# Side-chain edits in a minibinder against a serine hydrolase domain-containing protein

The target is a serine hydrolase domain-containing protein from Pentapetalae.

Target sequence: MENQLQNKPRILCLHGFRTRAEILKKLVGKWPETVLGNLDLVFLDAPFPAQGKSDVEGLFDPPYYEWFQSNQDFTEYINFEECLAYIEDYMLKHGPFHGLLGFSQGAILAAALPGMQAQGVALTKFQDLMRRPRKPCSNSSRRFGVSLQEE

Starting binder sequence: SEEKKRRLRELNRRMRELEREWNRVSLEYLQALEDGDNEKPFEEYLEKMSALAEEFIELFREYMEIRRQ

Predicted complex (target, then binder):
Amino acid sequence: MENQLQNKPRILCLHGFRTRAEILKKLVGKWPETVLGNLDLVFLDAPFPAQGKSDVEGLFDPPYYEWFQSNQDFTEYINFEECLAYIEDYMLKHGPFHGLLGFSQGAILAAALPGMQAQGVALTKFQDLMRRPRKPCSNSSRRFGVSLQEE
Amino acid sequence: SEEKKRRLRELNRRMRELEREWNRVSLEYLQALEDGDNEKPFEEYLEKMSALAEEFIELFREYMEIRRQ
Repeated sequence: MENQLQNKPRILCLHGFRTRAEILKKLVGKWPETVLGNLDLVFLDAPFPAQGKSDVEGLFDPPYYEWFQSNQDFTEYINFEECLAYIEDYMLKHGPFHGLLGFSQGAILAAALPGMQAQGVALTKFQDLMRRPRKPCSNSSRRFGVSLQEE
Repeated sequence: SEEKKRRLRELNRRMRELEREWNRVSLEYLQALEDGDNEKPFEEYLEKMSALAEEFIELFREYMEIRRQ
């Protein structure tokens, strides 16, 4: 019988377009303690400086970072696969993670990572954060999908 | 091809709108905290954020599907 000691799930948090990890941490830090006390949250900055204005300008100070954006003709996303690889590499080096929590572009990246939907990628549905798991999350290292790395 | 490009522009515009709405909902939550009631505002915040995430992901999936055609 598995021991039901509840460890805090370790969740990698991905900020939105043209914001940064520190801003997301400040916003999430205002969540109820009953939620925050049950989570181990890690915040990651996107790898590219913002290439234009941020919607949070005037509310939060720069710098701002971005994950990806469409080109001018809307025929491709610039840096999308690079961001997936960046996140996968981070999770391999600093894991294990039990799930991802994404805001705006971060939600898209969380949903696109292979294997995450089976065990915890549904944390893009924030209501799942309120549910108590009956068992600790299983290892998550095998879910950072080899298939995305075939590029 | 021109119809595809118009749809991709529309989807991109909608996703940009959702990003702005995401920021607005986050600010609404911060305002509700100033009023001193954390539990009910947080449940409403989670519901709104979850709905935004689902819509954003579905728009992105359609965008990627059309782009690959």

All structures and outcomes here are computed predictions, and none has been tested by experiment.

(1) For the binder edits Leu33Trp and Glu47Leu, the model expects binding to fall relative to the starting design, which is the first reference. Binder Leu33, in the loop between the helices, rests against target Lys30, and tryptophan finds no additional partner there. Position 47 in helix 2 only grazes target Gln127 with either side chain. Binder Tyr29 meanwhile stops packing against target Lys30, so the bulky indole may disturb its neighbour. Neither edit is kept.

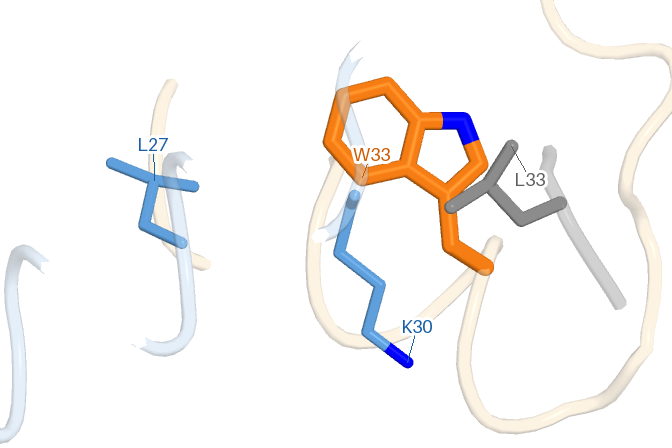
Leu33Trp is shown with target Leu27 and Lys30, with the old side chain in gray, the new one in orange and target residues in blue. In every panel, a dashed line is a polar contact in that particular model; only those that persist from model to model count as bonds in the text.

(2) In complex with the target, the Arg20Asn and Met64Trp mutant is predicted to have reduced affinity. Binder Arg20 in helix 1 lies against target Asp55, while Met64 in helix 2 has no stable partner. The edits shorten and neutralize the first side chain and enlarge the second. The mutant cannot be placed reliably on the target, so its contacts do not show which edit matters. The reference is unchanged.

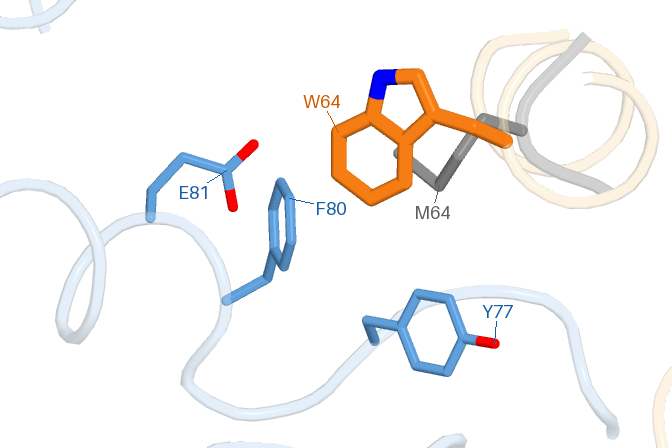
Met64Trp is overlaid on the earlier design's pose, with target Tyr77, Phe80 and Glu81.

(3) With the reference as the baseline, Leu27Arg and Met49Glu lower the computed affinity. In the reference, binder Leu27 in helix 1 meets target Leu59, and binder Met49 in helix 2 meets target Phe103. Both edits put a charge at a nonpolar contact, where shedding water is likely to be costly. This remains an inference because the mutant's binding mode is uncertain. Both edits are dropped.

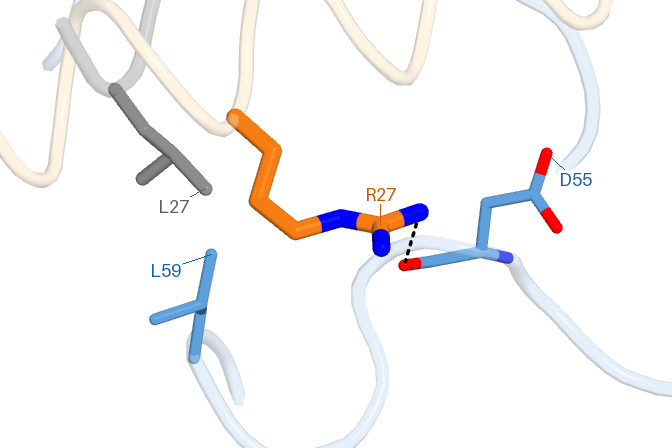
Leu27Arg is shown with target Asp55 and Leu59.

(4) The pair Phe42Gly and Arg61Leu counts as a heavy loss for predicted binding. Binder Phe42 in helix 2 sits against target Trp31, Pro32 and Val35, whereas binder Arg61 makes no lasting contact. Glycine removes the ring that covers this hydrophobic patch and also tends to destabilize helices. That is a plausible cause, although the edits are not separated and no reliable pose emerges. The starting design remains the reference.

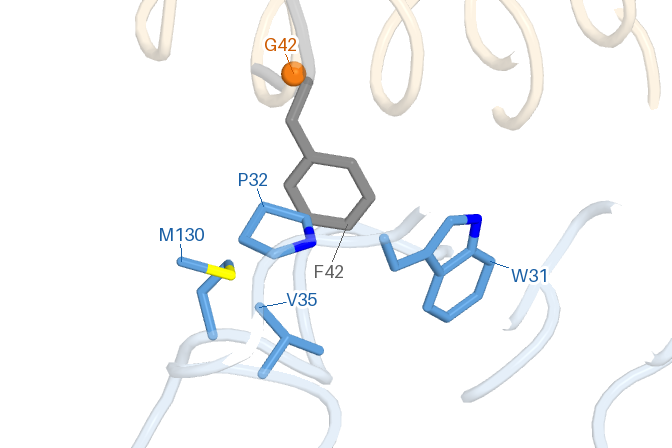
Phe42Gly is overlaid on the earlier design's pose, with target Trp31, Pro32, Val35 and Met130.

(5) For Leu30Met and Met49Phe, binding is expected to weaken. Binder Leu30 in helix 1 contacts target Leu27 and Lys30, and binder Met49 contacts target Phe103. Both replacements are nonpolar, but one trades a branched chain for a flexible one and the other trades a flexible chain for a rigid ring. Shape may therefore matter at one or both sites, though the mutant's placement is too uncertain to confirm this. Neither edit is retained.

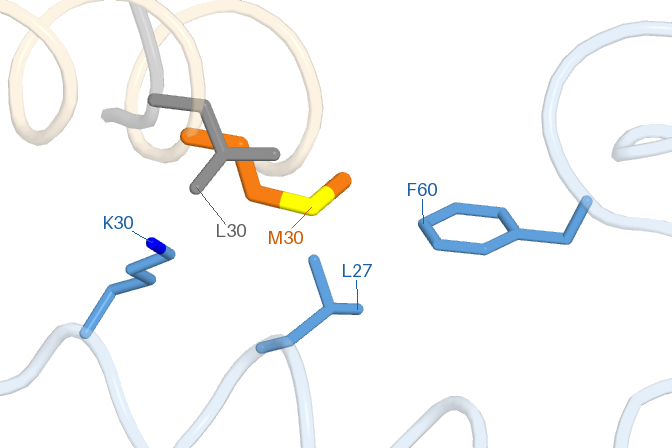
Leu30Met is overlaid on the earlier design's pose, with target Leu27, Lys30 and Phe60.

(6) In the modelled complex, Arg20His with Tyr63Phe is a strongly affinity-enhancing change. Binder Tyr63 in helix 2 hydrogen-bonds to the backbone of target Phe74 and leans on target Tyr77. Phenylalanine gives up that bond and lies along target Thr75, Glu76 and Tyr77. One turn away, binder Arg67 gains a hydrogen bond to the target Thr75 backbone and a salt bridge with target Glu76. Binder His20 touches target Asp55 more lightly than arginine does, and binder Tyr29 loses its packing against target Lys30. A closer fit of helix 2 to the target loop may explain the gain, but neither edit can be credited alone. This mutant becomes the reference.

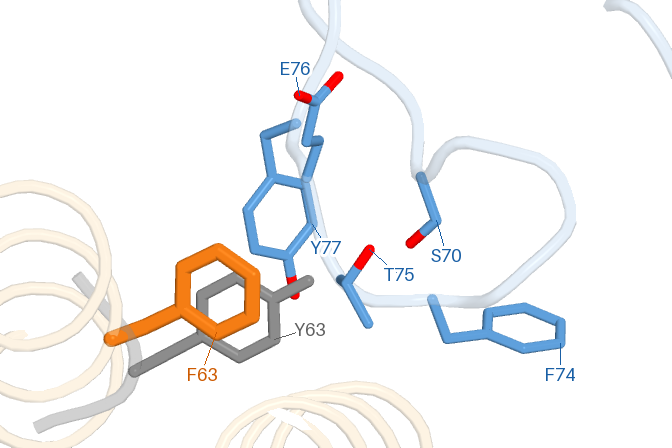
Tyr63Phe is shown with target Ser70, Phe74, Thr75, Glu76 and Tyr77.

(7) Against this reference, Ser26Ala and Glu43Lys raise the predicted affinity. Binder Ser26 in helix 1 brushes target Leu27 and Phe103, and binder Glu43 in helix 2 brushes target Gln127. Neither replacement keeps a persistent contact, but binder Tyr29 settles against target Lys30 again. The contacts explain little here, and the benefit may be indirect, for example through alanine's preference for helices. Both edits are carried into the new reference.

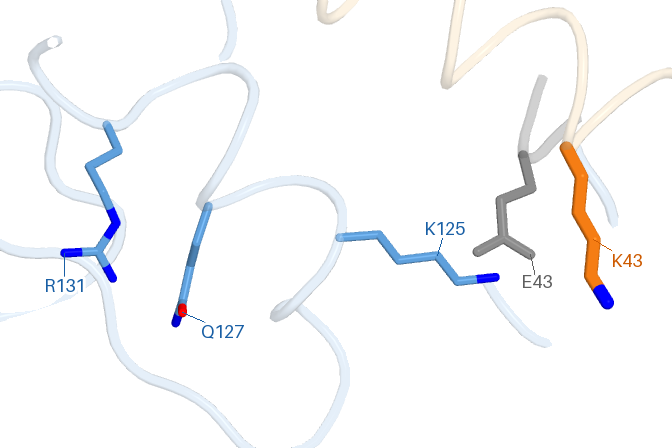
Glu43Lys is shown with target Lys125, Gln127 and Arg131.

(8) Leu27Glu with Phe60Tyr loses by a wide margin in predicted binding. Binder Phe60 in helix 2 nestles among target Phe68, Tyr77, Phe80 and Ile108, of which tyrosine retains only Phe80. Binder Glu27 loses the contact with target Leu59. The pose shifts, breaking the salt bridge from binder Arg9 to target Asp73, its contact with target Thr75, and the hydrogen bond from binder Asn12 to target Tyr77. Added polarity probably suits these hydrophobic sites poorly, and the edits are discarded.

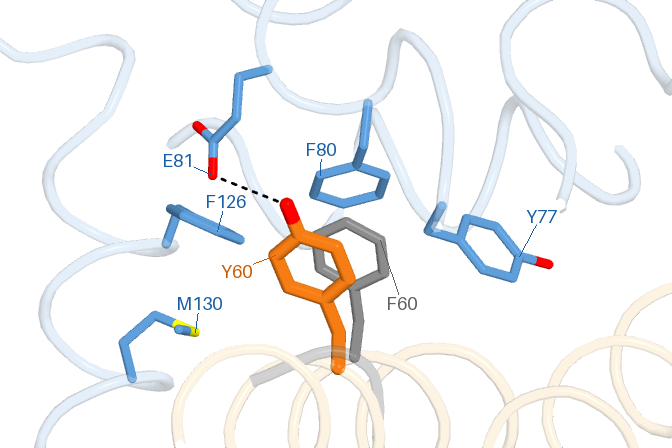
Phe60Tyr is shown with the old binder overlaid on the new pose, alongside target Tyr77, Phe80, Glu81, Phe126 and Met130.

(9) For Asn12Val and Ile57Met, the model expects a decline in binding. Binder Asn12 in helix 1 hydrogen-bonds to target Ser70 and Tyr77 and touches Phe74. Valine packs against target Phe74 and Tyr77, but its side chain cannot form those bonds. In helix 2, binder Met57 keeps isoleucine's contact with target Ala111 and also reaches Ile108. The binder shifts, and its Arg16 gains a hydrogen bond to target Ser70 while its Arg9 loses its polar bonds to target Asp73. The new contacts apparently fail to compensate, and the reference stands.

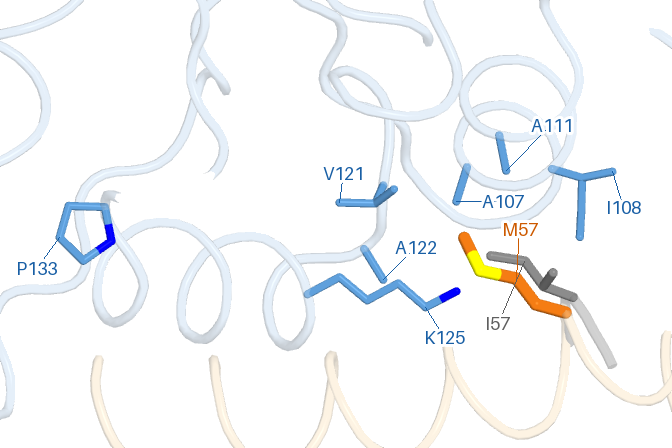
Ile57Met is shown with target residues including Ala107, Ile108 and Ala111.

(10) For the bound complex, Tyr29His with Arg67Phe is predicted to be a strongly affinity-reducing change. Binder Tyr29 in helix 1 lies against target Lys30 and hydrogen-bonds to its backbone, whereas the shorter histidine holds no stable contact. Binder Phe67 still touches target Glu76 but forms neither arginine's salt bridge nor its bond to the target Thr75 backbone. The pose moves, and binder Arg9 loses its salt bridge to target Asp73. Losing polar anchors at both ends of the interface may explain the size of the drop. The mutant is set aside.

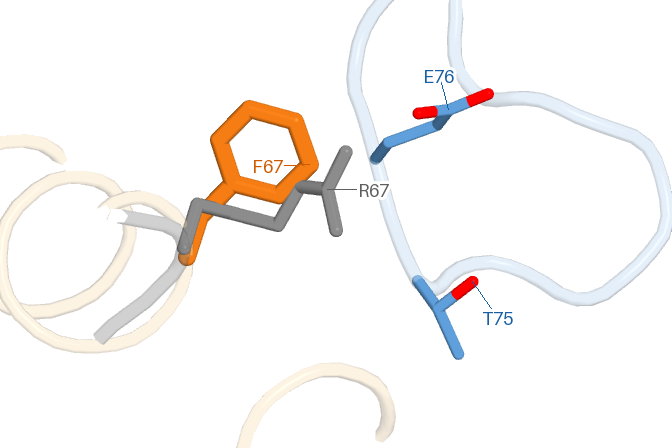
Arg67Phe is shown with target Thr75 and Glu76.

(11) Relative to the reference, Leu46Asp and Phe63Lys sharply lower the computed affinity. Both sit in binder helix 2, where Leu46 lightly touches target Leu129 and Phe63 covers target Thr75, Glu76 and Tyr77. Lysine lacks the flat ring that lies along this loop, and aspartate is both charged and a poor helix former. Either could contribute, but the mutant has no dependable pose to examine. Neither edit is carried forward.

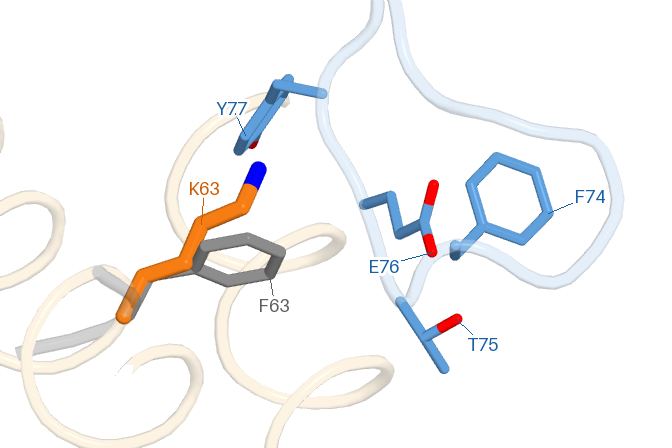
Phe63Lys is overlaid on the earlier design's pose, with target Phe74, Thr75, Glu76 and Tyr77.

(12) Phe60Asp with Arg67Ser comes out behind in predicted binding. Binder Asp60 stays against target Tyr77 and Ile108 and adds a hydrogen bond to Tyr77, but loses target Phe68 and Phe80. Binder Ser67 merely skims target Thr75, without arginine's polar bonds. Binder Met64 now contacts target Tyr77 and Phe80, perhaps partly replacing the missing ring. However, binder Arg9 loses its salt bridge to target Asp73, and binder Asn12 its bond to target Tyr77. The reference is retained.

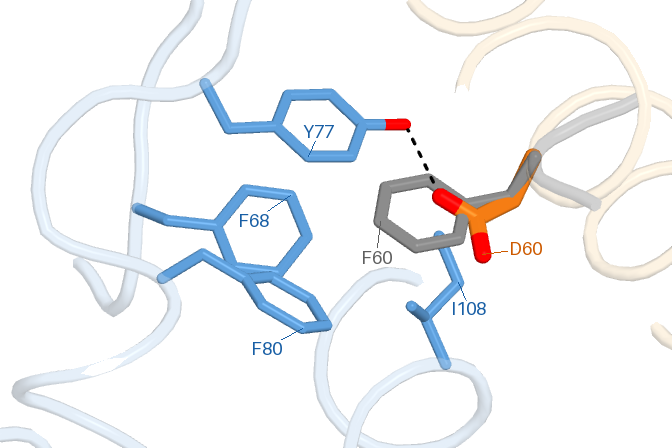
Phe60Asp is shown with target Phe68, Tyr77, Phe80 and Ile108.

(13) For Asn12Gly and Glu65Arg, binding is expected to fall steeply. Binder Gly12 loses the hydrogen bonds to target Ser70 and Tyr77 and scarcely reaches target Phe74 and Tyr77. Binder position 65 in helix 2 has no regular partner before or after. Binder Arg9 also loses its bonds to target Asp73 and its packing against target Phe74, and new contacts from binder Arg16, Trp22 and Phe63 appear not to make up the difference. The missing amide and a more flexible helix are likely causes, although the charge reversal may contribute. Both edits are dropped.

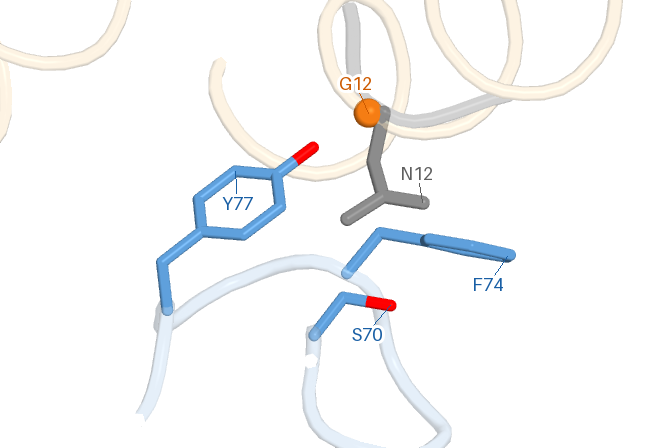
Asn12Gly is shown with target Ser70, Phe74 and Tyr77.

(14) In complex with the target, the Tyr29Gly and Ala53Ser mutant has reduced modelled affinity. Glycine removes both the packing and the backbone hydrogen bond that binder Tyr29 makes with target Lys30. Binder position 53 in helix 2 stays in marginal contact with target Ala107. The pose shifts, bringing binder Leu30, Leu46 and Ile57 against target Phe60, Trp31 and Ala107, respectively. These contacts may soften the loss of the tyrosine, but the reference does not change.

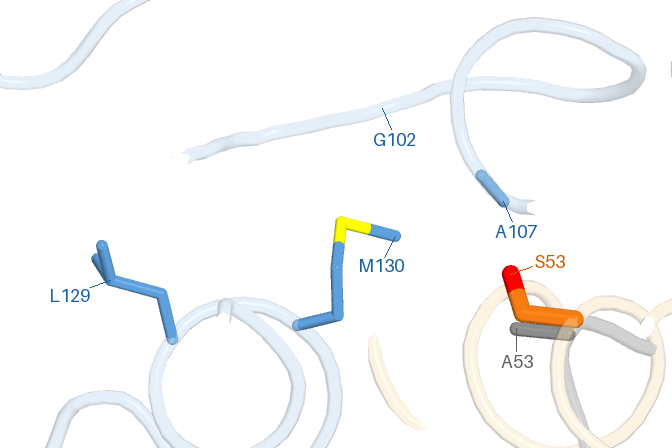
Ala53Ser is shown with target Gly102, Ala107, Leu129 and Met130.

(15) With the reference as the baseline, Glu19Asp and Phe56Gln raise the predicted affinity. Binder Asp19 in helix 1 keeps glutamate's contact with target Phe17 and adds a hydrogen bond to target Ser104. Binder Gln56 in helix 2 lies against target Ser104 and Ile108, as phenylalanine does. Binder Trp22 and Ile57 gain packing against target Ala107, as does binder Asn12 against target Tyr77, while binder Arg16 leaves target Phe74. Smaller, polar side chains may suit the serine hydroxyl and let the helices sit closer, though the edits are not tested apart. This mutant becomes the reference.

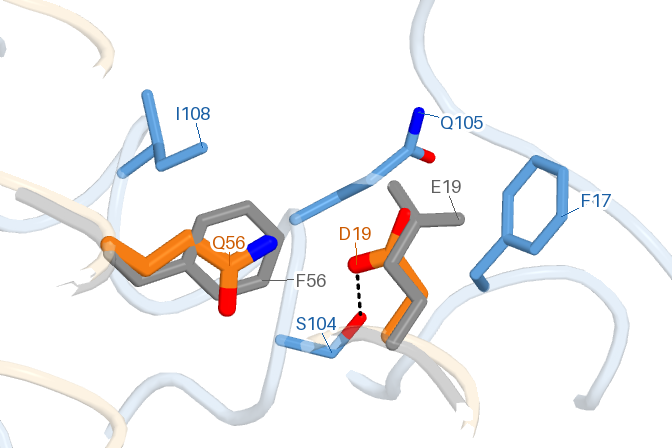
Glu19Asp and Phe56Gln are shown with target Phe17, Ser104, Gln105 and Ile108.

(16) Leu27Ile with Arg61Gln rates as roughly neutral for predicted binding. Binder Ile27 preserves the nonpolar contact with target Leu59. Binder position 61 exchanges a glancing contact with target Ala111 for packing against target Leu148, and the pose shifts. The result suggests that position 27 tolerates a similar aliphatic side chain, but neither edit is adopted.

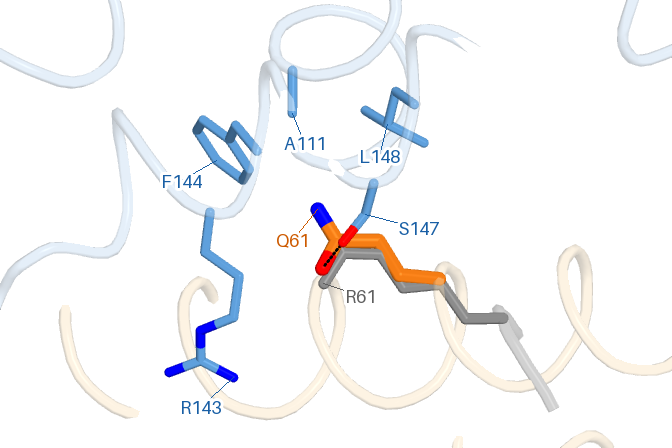
Arg61Gln is shown with target Ala111, Arg143, Phe144, Ser147 and Leu148.

The best design overall is mutant 15, which carries Glu19Asp, Arg20His, Ser26Ala, Glu43Lys, Phe56Gln and Tyr63Phe. It is predicted to bind far better than the starting design, and its interface is modelled with confidence.

Final binder sequence: SEEKKRRLRELNRRMRELDHEWNRVALEYLQALEDGDNEKPFKEYLEKMSALAEEQIELFREFMEIRRQ

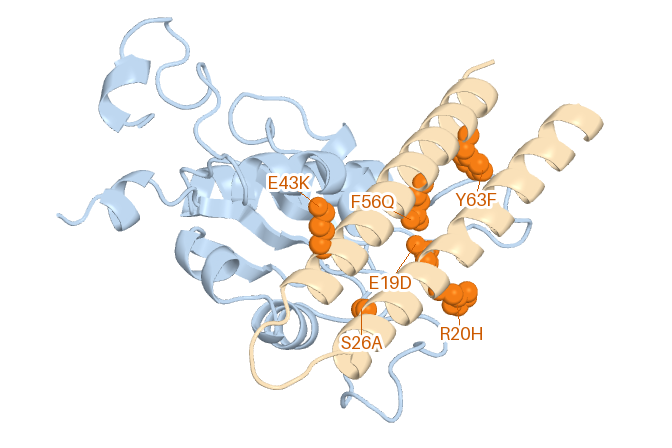
The final complex is shown with the target in pale blue, the binder in pale orange and the side chains that differ from the start as orange spheres.

The predictions favor a binder that covers the target's hydrophobic patches with nonpolar side chains of matching shape. Binder Phe60 fills the site formed by target Phe68, Tyr77, Phe80 and Ile108, and binder Phe42 covers target Trp31, Pro32 and Val35. Binder Phe63 lies along target Thr75 to Tyr77. Leucine or isoleucine at binder position 27 meets target Leu59, binder Leu30 meets target Leu27 and Lys30, and binder Met49 and the unedited Trp22 meet target Phe103.

Around this packing, the predictions favor well-placed polar groups. These are binder Asn12 for target Ser70 and Tyr77, binder Tyr29 for the target Lys30 backbone, and binder Arg67 for target Glu76. Near target Ser104, the binder pair Asp19 and Gln56 is preferred to glutamate and phenylalanine. In the final model, binder His20 and Asn23 also hydrogen-bond to target Asp55.

The predictions disfavor mutants with charges at binder positions 27, 46, 49, 60 or 63, glycine at 12, 29 or 42, or replacements that remove the polar bonds at 12, 29 or 67. Mutants with extra bulk at binder positions 33, 49, 60 or 64 also fare worse. Because every mutant carries two edits, each of these single-position preferences is an inference.